The target is a polymerase nucleotidyl transferase domain-containing protein from Chloroflexota, possibly just one domain of it.

Target sequence: MAEATHTYQSNAEFLTHIDRSLLQFDPPETDELARVVESLVRAFAPDRVYIFGSRARGAAGPDSDVDLLVVVADAGPYPHRLAQEAYRSLGAHTLPFDIVFMARDEFQWRASVASSLPATVLREGHLLYAAA

The starting binder is an 82-residue minibinder: MDLSGLSPELRRLAERLLKDVSAALDNLDEAYLIAKKFQSKLGKDSAELPEVEEIFRALDRAYEAASEVVDILDEIAKRASQ

In silico complex, binder last:
């Protein structure tokens, strides 16, 4: 009953429970990821933020991208423009973030397609933030 | 999307179409990421060239067109259910 509404009030709190060895981040990188996720939450009020790709699989090298999927209620016809806005709103950062925005309805219907990005994220990624 | 109003044959074709459109959207998501990296490697002055913005606008139009297929299919399925 209360599980979803209490657990995800702060990105910082959520990220402190992530096993750093699974994501291959050192402490400064973990702090940077938390700050970026918090910034995205404030700017876009997303339903969810996932990390995926080589970092989520534990296969990353030091130069690997940090792949984030940001699910929002409505992304309009041009979700990549939200990503451009997000890149401009990030503060100083050293990690190479790649950010994909997707509307809630698109995430839902594509999740049923086994090879799709959403299906892959649900299978291999990690949830970093979920709105109540 | 609810395809249950379609005949079994039409439902199978609609599902194939959605699978292929989803793959196209995946490719466009990747192309956006690659285009961003391409822009970042051009250096500051070249990264702001109008031609670079034209790449993003073309990808935007492709994304919108592919998404339109999904919207139209959803409308067809809704009419079949009425």

The site on the target combines helical residues, including His80, Arg81, Tyr87, Trp109 and Arg110, with strand residues such as Asp98 and Val100 and loop residues such as Asp65, Tyr78 and Val113. Two binder helices lie against it. All structures here are predicted, and every effect on binding is a computed judgment of the modelled interface, not a measurement.

Each design is made from and compared with the best so far, the working design. Edited residues belong to the binder, and the partners they touch belong to the target.

## Design 1

In the first helix, Lys36 rests against Tyr87 and forms a salt bridge with Asp98, while Ser40 has no lasting partner. What follows from Lys36 to Arg with Ser40 to Ile?

Result: The pair outperforms the start in silico and becomes the working design. Arg36 keeps Tyr87 without the salt bridge, and Ile40 makes no regular contact. Arginine's flat guanidinium group may suit the aromatic ring, though either edit could be responsible.

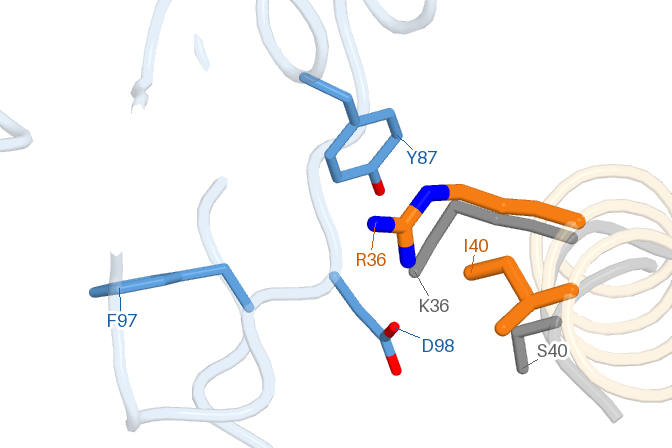
Lys36 to Arg and Ser40 to Ile with target Tyr87, Phe97 and Asp98; old side chains are gray, new ones orange and target residues blue. Dashes in these pictures mark polar contacts in a single prediction; the text counts only contacts that most of the models share.

## Design 2

Lys37 pairs with both Asp65 and Asp98, and Phe56, in the second helix, grazes Gln84. How do Lys37 to Asn and Phe56 to Leu fare?

Result: They underperform in silico and are dropped. Neither new residue holds a partner. Removing a positive charge from between two carboxylates is a likely cost, but Leu56 may contribute.

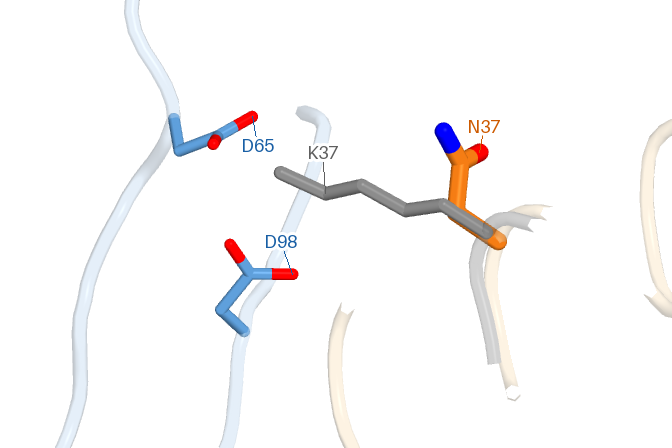
Lys37 to Asn with target Asp65 and Asp98.

## Design 3

Ser22 sits against Trp109 and Val113. Asp29 touches Leu117, hydrogen-bonds to His80 and pairs with Arg110, while Tyr63 meets Pro79 and His80 and hydrogen-bonds to Glu106. What about Ser22 to Glu, Asp29 to Pro and Tyr63 to Leu?

Result: This design underperforms by a wide margin in silico, with no reliable placement on the target. Proline may disrupt the first helix, glutamate may crowd position 22, and leucine lacks tyrosine's hydroxyl. Their effects cannot be separated.

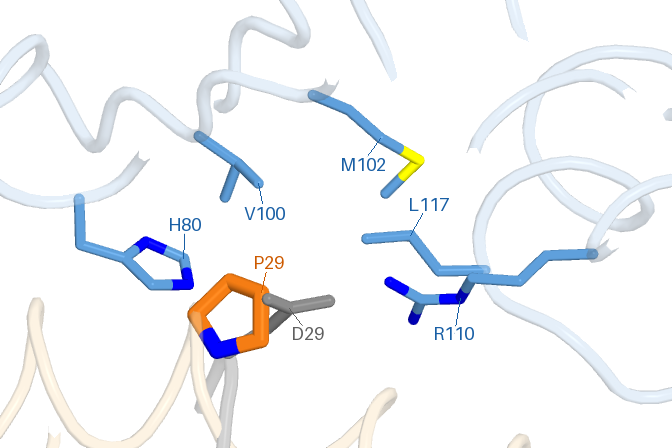
Asp29 to Pro, laid onto the earlier design's pose, with target His80, Val100, Met102, Arg110 and Leu117.

## Design 4

Arg36 lies against Tyr87. What does Arg36 to Lys do alone, with the binder's Ile40 still in place?

Result: Lysine underperforms in silico, so arginine stays. Lys36 still touches Tyr87 and even adds a hydrogen bond to the Phe97 backbone. This isolates a preference for arginine, perhaps because its broad, planar tip covers the ring better.

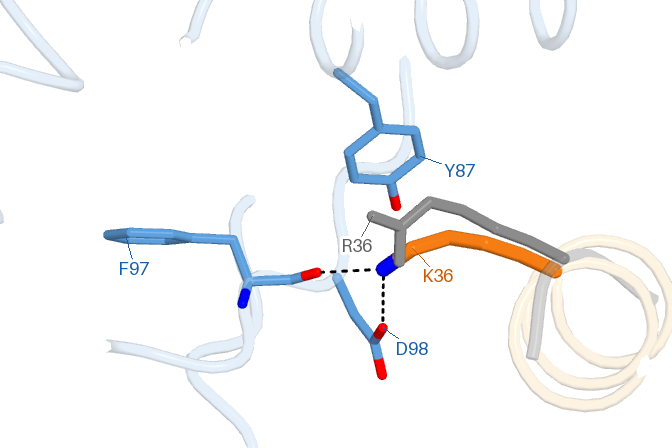
Arg36 to Lys with target Tyr87, Phe97 and Asp98.

## Design 5

Tyr32 contacts His80, Arg36 contacts Tyr87, and Glu64 lies against Tyr78 and hydrogen-bonds to it. Where do Tyr32 to Ile, Arg36 to Asn and Glu64 to Ile lead?

Result: In silico, the trio underperforms heavily. Ile32 retains His80, but Asn36 only brushes Ala83, Gln84 and Tyr87, and Ile64 trades Tyr78 for Pro77. The binder's Asp60 also loses its salt bridge to Arg81. Shorter reach at 36 and lost polar contacts plausibly add up.

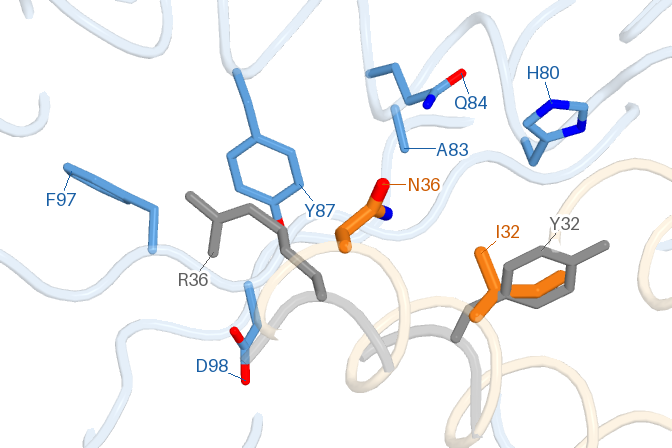
Arg36 to Asn and Tyr32 to Ile with target His80, Gln84, Tyr87 and neighbours.

## Design 6

Leu25 touches Trp109 and Arg110, and Asp29 engages His80, Leu117 and Arg110. What happens with Leu25 to Ile and Asp29 to Asn?

Result: The design roughly matches the working design in silico and is not kept. Ile25 retains only Arg110, and Asn29 skims Val100, Arg110 and Leu117. The binder's Ser22 gains hydrogen bonds to Arg110, which may offset the lost salt bridge.

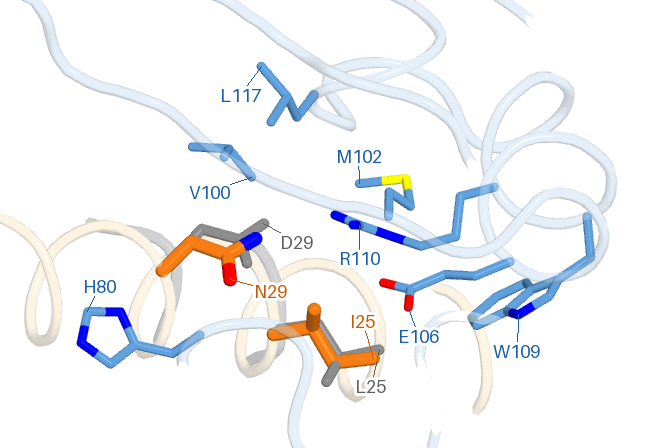
Asp29 to Asn and Leu25 to Ile with target His80, Trp109, Arg110, Leu117 and neighbours.

## Design 7

Leu18 leans on Trp109, and Leu33 lies over Asp98 and Val100 on the target's strands. What comes of Leu18 to His and Leu33 to Phe?

Result: Together they underperform badly in silico. His18 still meets Trp109, while Phe33 keeps Asp98 but not Val100. Histidine may be too polar for its spot, or phenylalanine too bulky; the contacts alone do not account for so large a drop.

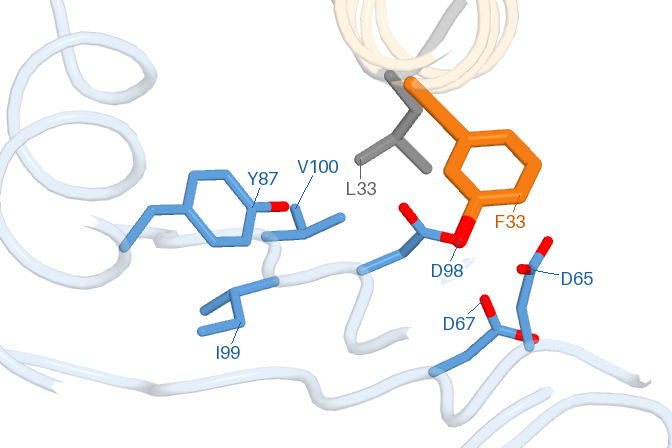
Leu33 to Phe with target Asp98, Ile99, Val100 and neighbours.

## Design 8

Ala24, in the first helix, has no regular contact with the target. Does Ala24 to Ile matter?

Result: This single edit outperforms in silico and joins the working design. Ile24 also stays clear of the target, so contacts do not explain the gain. The larger hydrophobic side chain might improve packing within the binder.

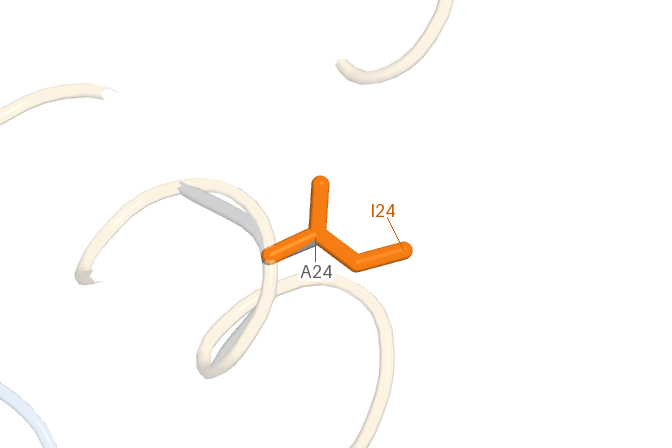
Ala24 to Ile, with no target residue close enough to draw.

## Design 9

Lys19 touches Val113, Asp29 bonds with His80 and Arg110, and Leu33 covers Asp98 and Val100. How does the binder respond to Lys19 to Ala, Asp29 to Asn and Leu33 to Ile?

Result: The combination outperforms in silico, and all three edits carry forward. Ala19 just brushes Val113, Asn29 lightly meets Val100, Met102, Arg110 and Leu117, and Ile33 keeps Asp98. The binder's Ser22 gains hydrogen bonds to Arg110. A neutral residue may suit the largely hydrophobic surroundings of position 29, but Asn29 brings no net gain in design 6, so credit stays with the group.

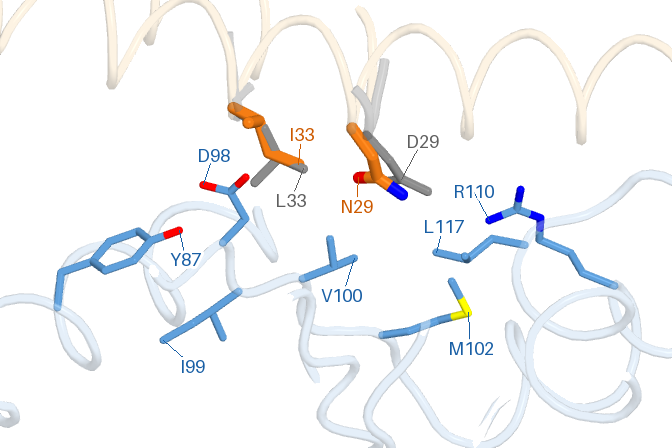
Asp29 to Asn and Leu33 to Ile with target Asp98, Val100, Met102, Arg110, Leu117 and neighbours.

## Design 10

Asn29 makes only glancing contacts, Ile33 touches Asp98, and Arg36 touches Tyr87. What if Asn29 to Asp, Ile33 to Leu and Arg36 to Lys restore the starting residues?

Result: The design underperforms sharply in silico. Yet Asp29 regains His80 and Arg110, Leu33 holds Asp98, and Lys36 adds bonds to Phe97 and Asp98. More polar contacts need not mean stronger predicted binding. Lysine probably explains part of the loss, and the binder's Ser22 also loses its backbone hydrogen bond to Arg110.

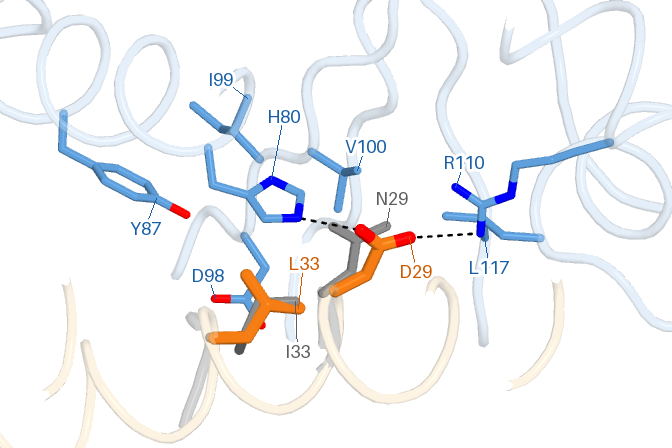
Asn29 to Asp and Ile33 to Leu with target His80, Asp98, Val100, Arg110 and neighbours.

## Design 11

Arg12 and Asp20 have no lasting partners, while Tyr32 meets His80. What is the effect of Arg12 to Glu, Asp20 to Ala and Tyr32 to Ala?

Result: Performance in silico is about level, and the working design stands. Glu12 and Ala20 remain off the interface. Ala32 still reaches His80, suggesting that this contact does not need a large ring.

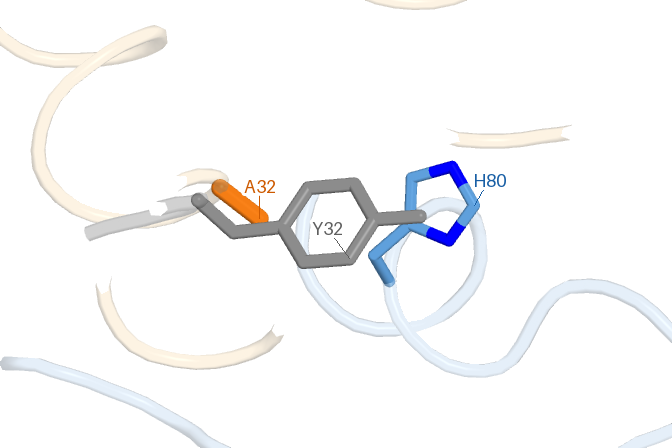
Tyr32 to Ala with target His80.

## Design 12

Tyr32 touches His80, whereas Ser67 and Glu68, in the second helix, hold no partners. How does Tyr32 to Ala fare alongside Ser67 to Thr and Glu68 to Arg?

Result: The design ties in silico and is set aside. Ala32 keeps His80, and Thr67 and Arg68 find no partners. As in design 11, the binder's Tyr63 loses its hydrogen bond to Glu106, so that bond may be dispensable.

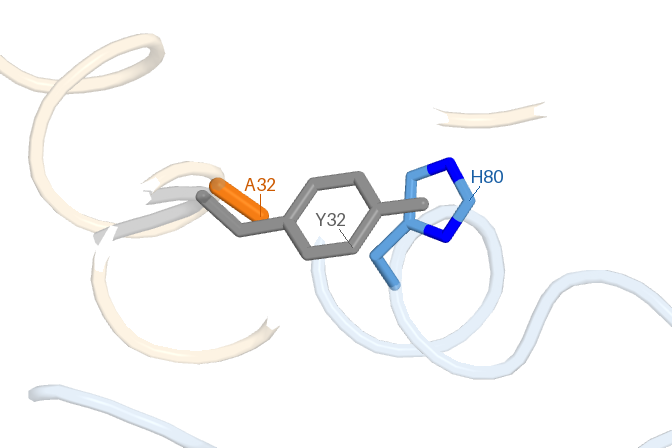
Tyr32 to Ala beside target His80.

## Design 13

Arg36 rests against Tyr87, and Glu64 touches Pro77 and hydrogen-bonds to Tyr78. What do Arg36 to Phe and Glu64 to Asp bring?

Result: They underperform markedly in silico. Phe36 meets Gln84 and Tyr87, but Asp64, one carbon shorter than glutamate, loses both partners. Lost reach at 64, lost charge at 36, or both could be responsible.

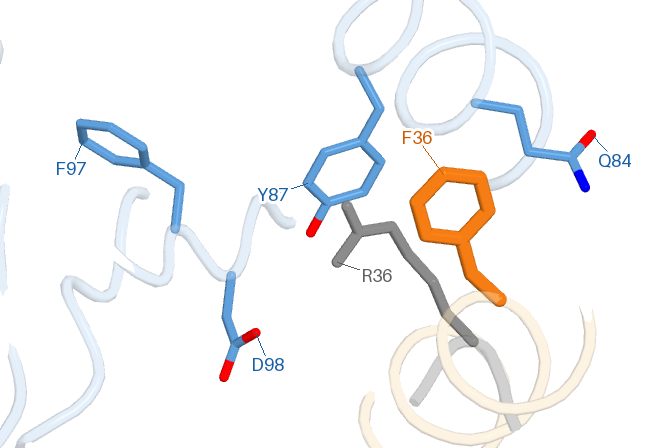
Arg36 to Phe with target Gln84, Tyr87, Phe97 and Asp98.

## Design 14

Neither Ser67 nor Ala80 of the binder's second helix engages the target. What follows from Ser67 to Thr and Ala80 to Glu?

Result: Little changes in silico, and neither edit is kept. Both new side chains stay off the interface, which probably explains the tolerance.

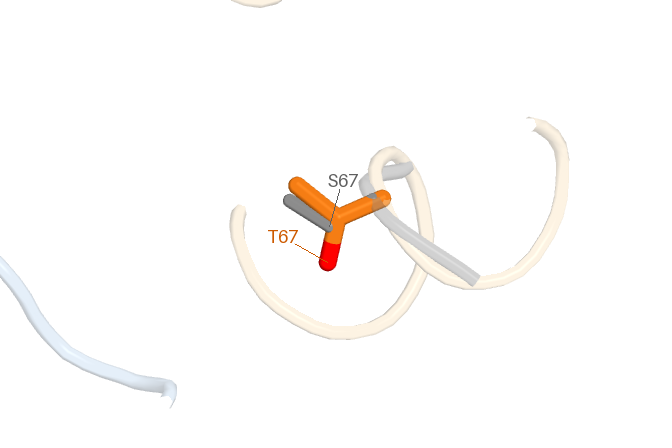
Ser67 to Thr, with no target residue within drawing range.

## Design 15

Leu13 has no target partner, Ser22 nestles against Trp109 and Val113 while hydrogen-bonding to Arg110, and Arg36 meets Tyr87. What about Leu13 to Glu, Ser22 to Met and Arg36 to Tyr?

Result: The design underperforms severely in silico, and its position on the target is uncertain. As in design 3, a longer side chain at 22 may not fit. Glu13 could also unsettle the binder's fold, and Tyr36 gives up the positive charge.

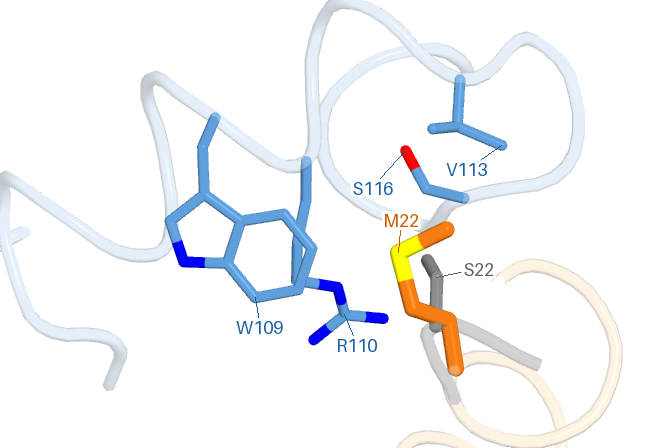
Ser22 to Met with target Trp109, Arg110, Val113 and Ser116.

## Design 16

Leu18 and Val70 reach Trp109 from different helices. How do Leu18 to Pro and Val70 to Phe perform?

Result: The pair underperforms steeply in silico. Pro18 leaves Trp109 and only grazes Val113, Phe70 touches Trp109 and Arg110, and the binder's Ser22 loses Trp109 and Val113. A helix distorted by proline or a bulky ring at 70 could pry this patch apart.

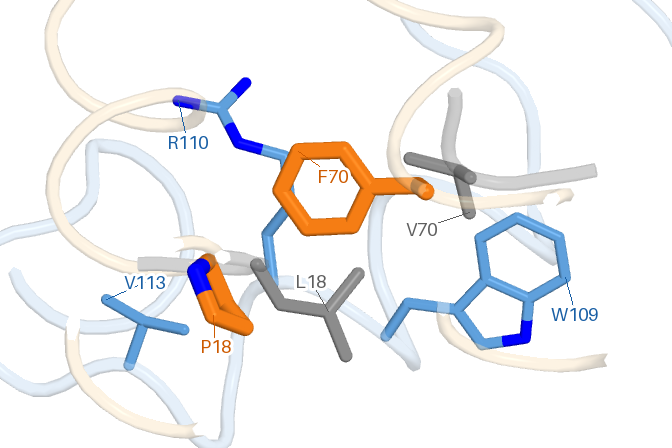
Val70 to Phe and Leu18 to Pro with target Trp109, Arg110 and Val113.

## Design 17

Arg36 contacts Tyr87, and Ser67 has no regular partner. What happens with Arg36 to Lys and Ser67 to Glu?

Result: This design underperforms in silico. Lys36 keeps Tyr87, while Glu67 brings a negative charge near Glu106. Repulsion may contribute, but lysine alone already causes a loss in design 4.

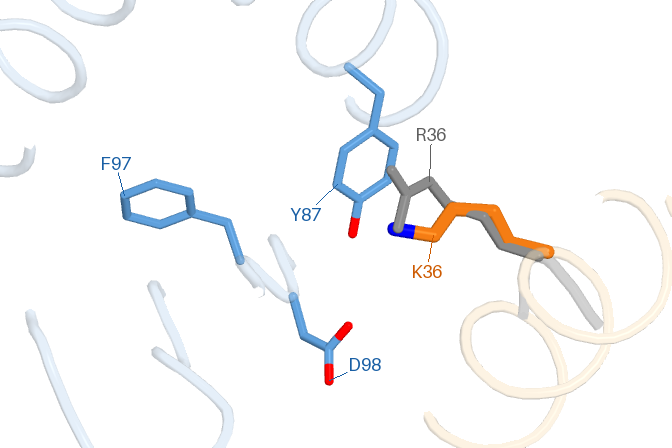
Arg36 to Lys beside target Tyr87, Phe97 and Asp98.

## Design 18

Arg12 and Glu30, both in the first helix, lack lasting target contacts. What do the charge reversals Arg12 to Glu and Glu30 to Lys do?

Result: The design performs about equally in silico, and the working design stays. Neither new residue finds a partner, so charge here seems to matter little.

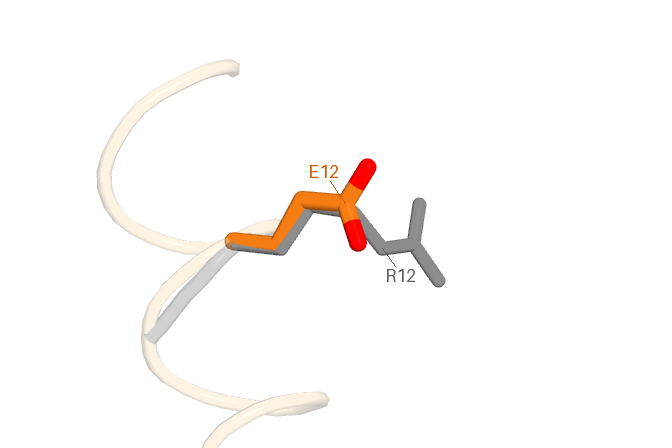
Arg12 to Glu, with no target residue near enough to show.

## What the target wants

Design 9 is the overall best and far outperforms the start in silico, with a confidently predicted interface. It carries Lys19 to Ala, Ala24 to Ile, Asp29 to Asn, Leu33 to Ile, Lys36 to Arg and Ser40 to Ile.

Final sequence: MDLSGLSPELRRLAERLLADVSAILDNLNEAYIIARKFQIKLGKDSAELPEVEEIFRALDRAYEAASEVVDILDEIAKRASQ

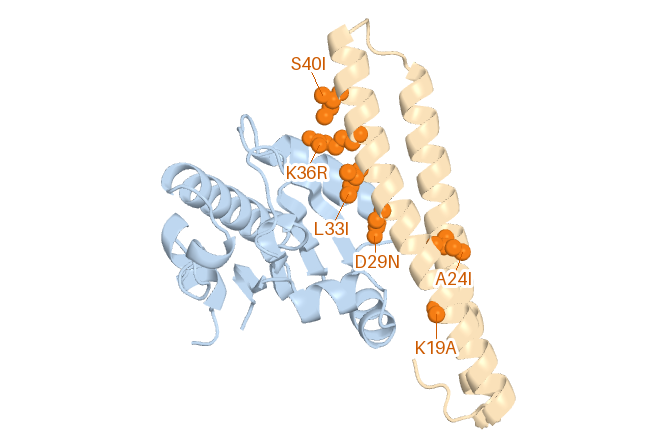
The final complex, with the target pale blue, the binder pale orange and side chains that differ from the start as orange spheres.

The predictions favor arginine at binder position 36, against target Tyr87, and isoleucine at 24, off the interface. Only these two preferences rest on single edits; Ala19, Asn29 and Ile33 are favored as a group.

Around target Trp109 and Arg110, the favored binder has aliphatic Leu18, Leu25 and Val70, a small hydrogen-bonding Ser22 and an acidic Asp26. Its Lys37 pairs with target Asp65 and Asp98. On the second helix, Phe56 meets target His80, Asp60 pairs with Arg81, Tyr63 lies against Pro79, and Glu64 is long enough to hydrogen-bond to Tyr78. Binder positions 12, 20, 30, 32, 68 and 80 appear tolerant.

The predictions disfavor lysine at 36. Less certainly, since the edits come in groups, they argue against proline in the first helix, long side chains at 22, bulky rings at 33 or 70, losing the charge at 37, and shortening Glu64.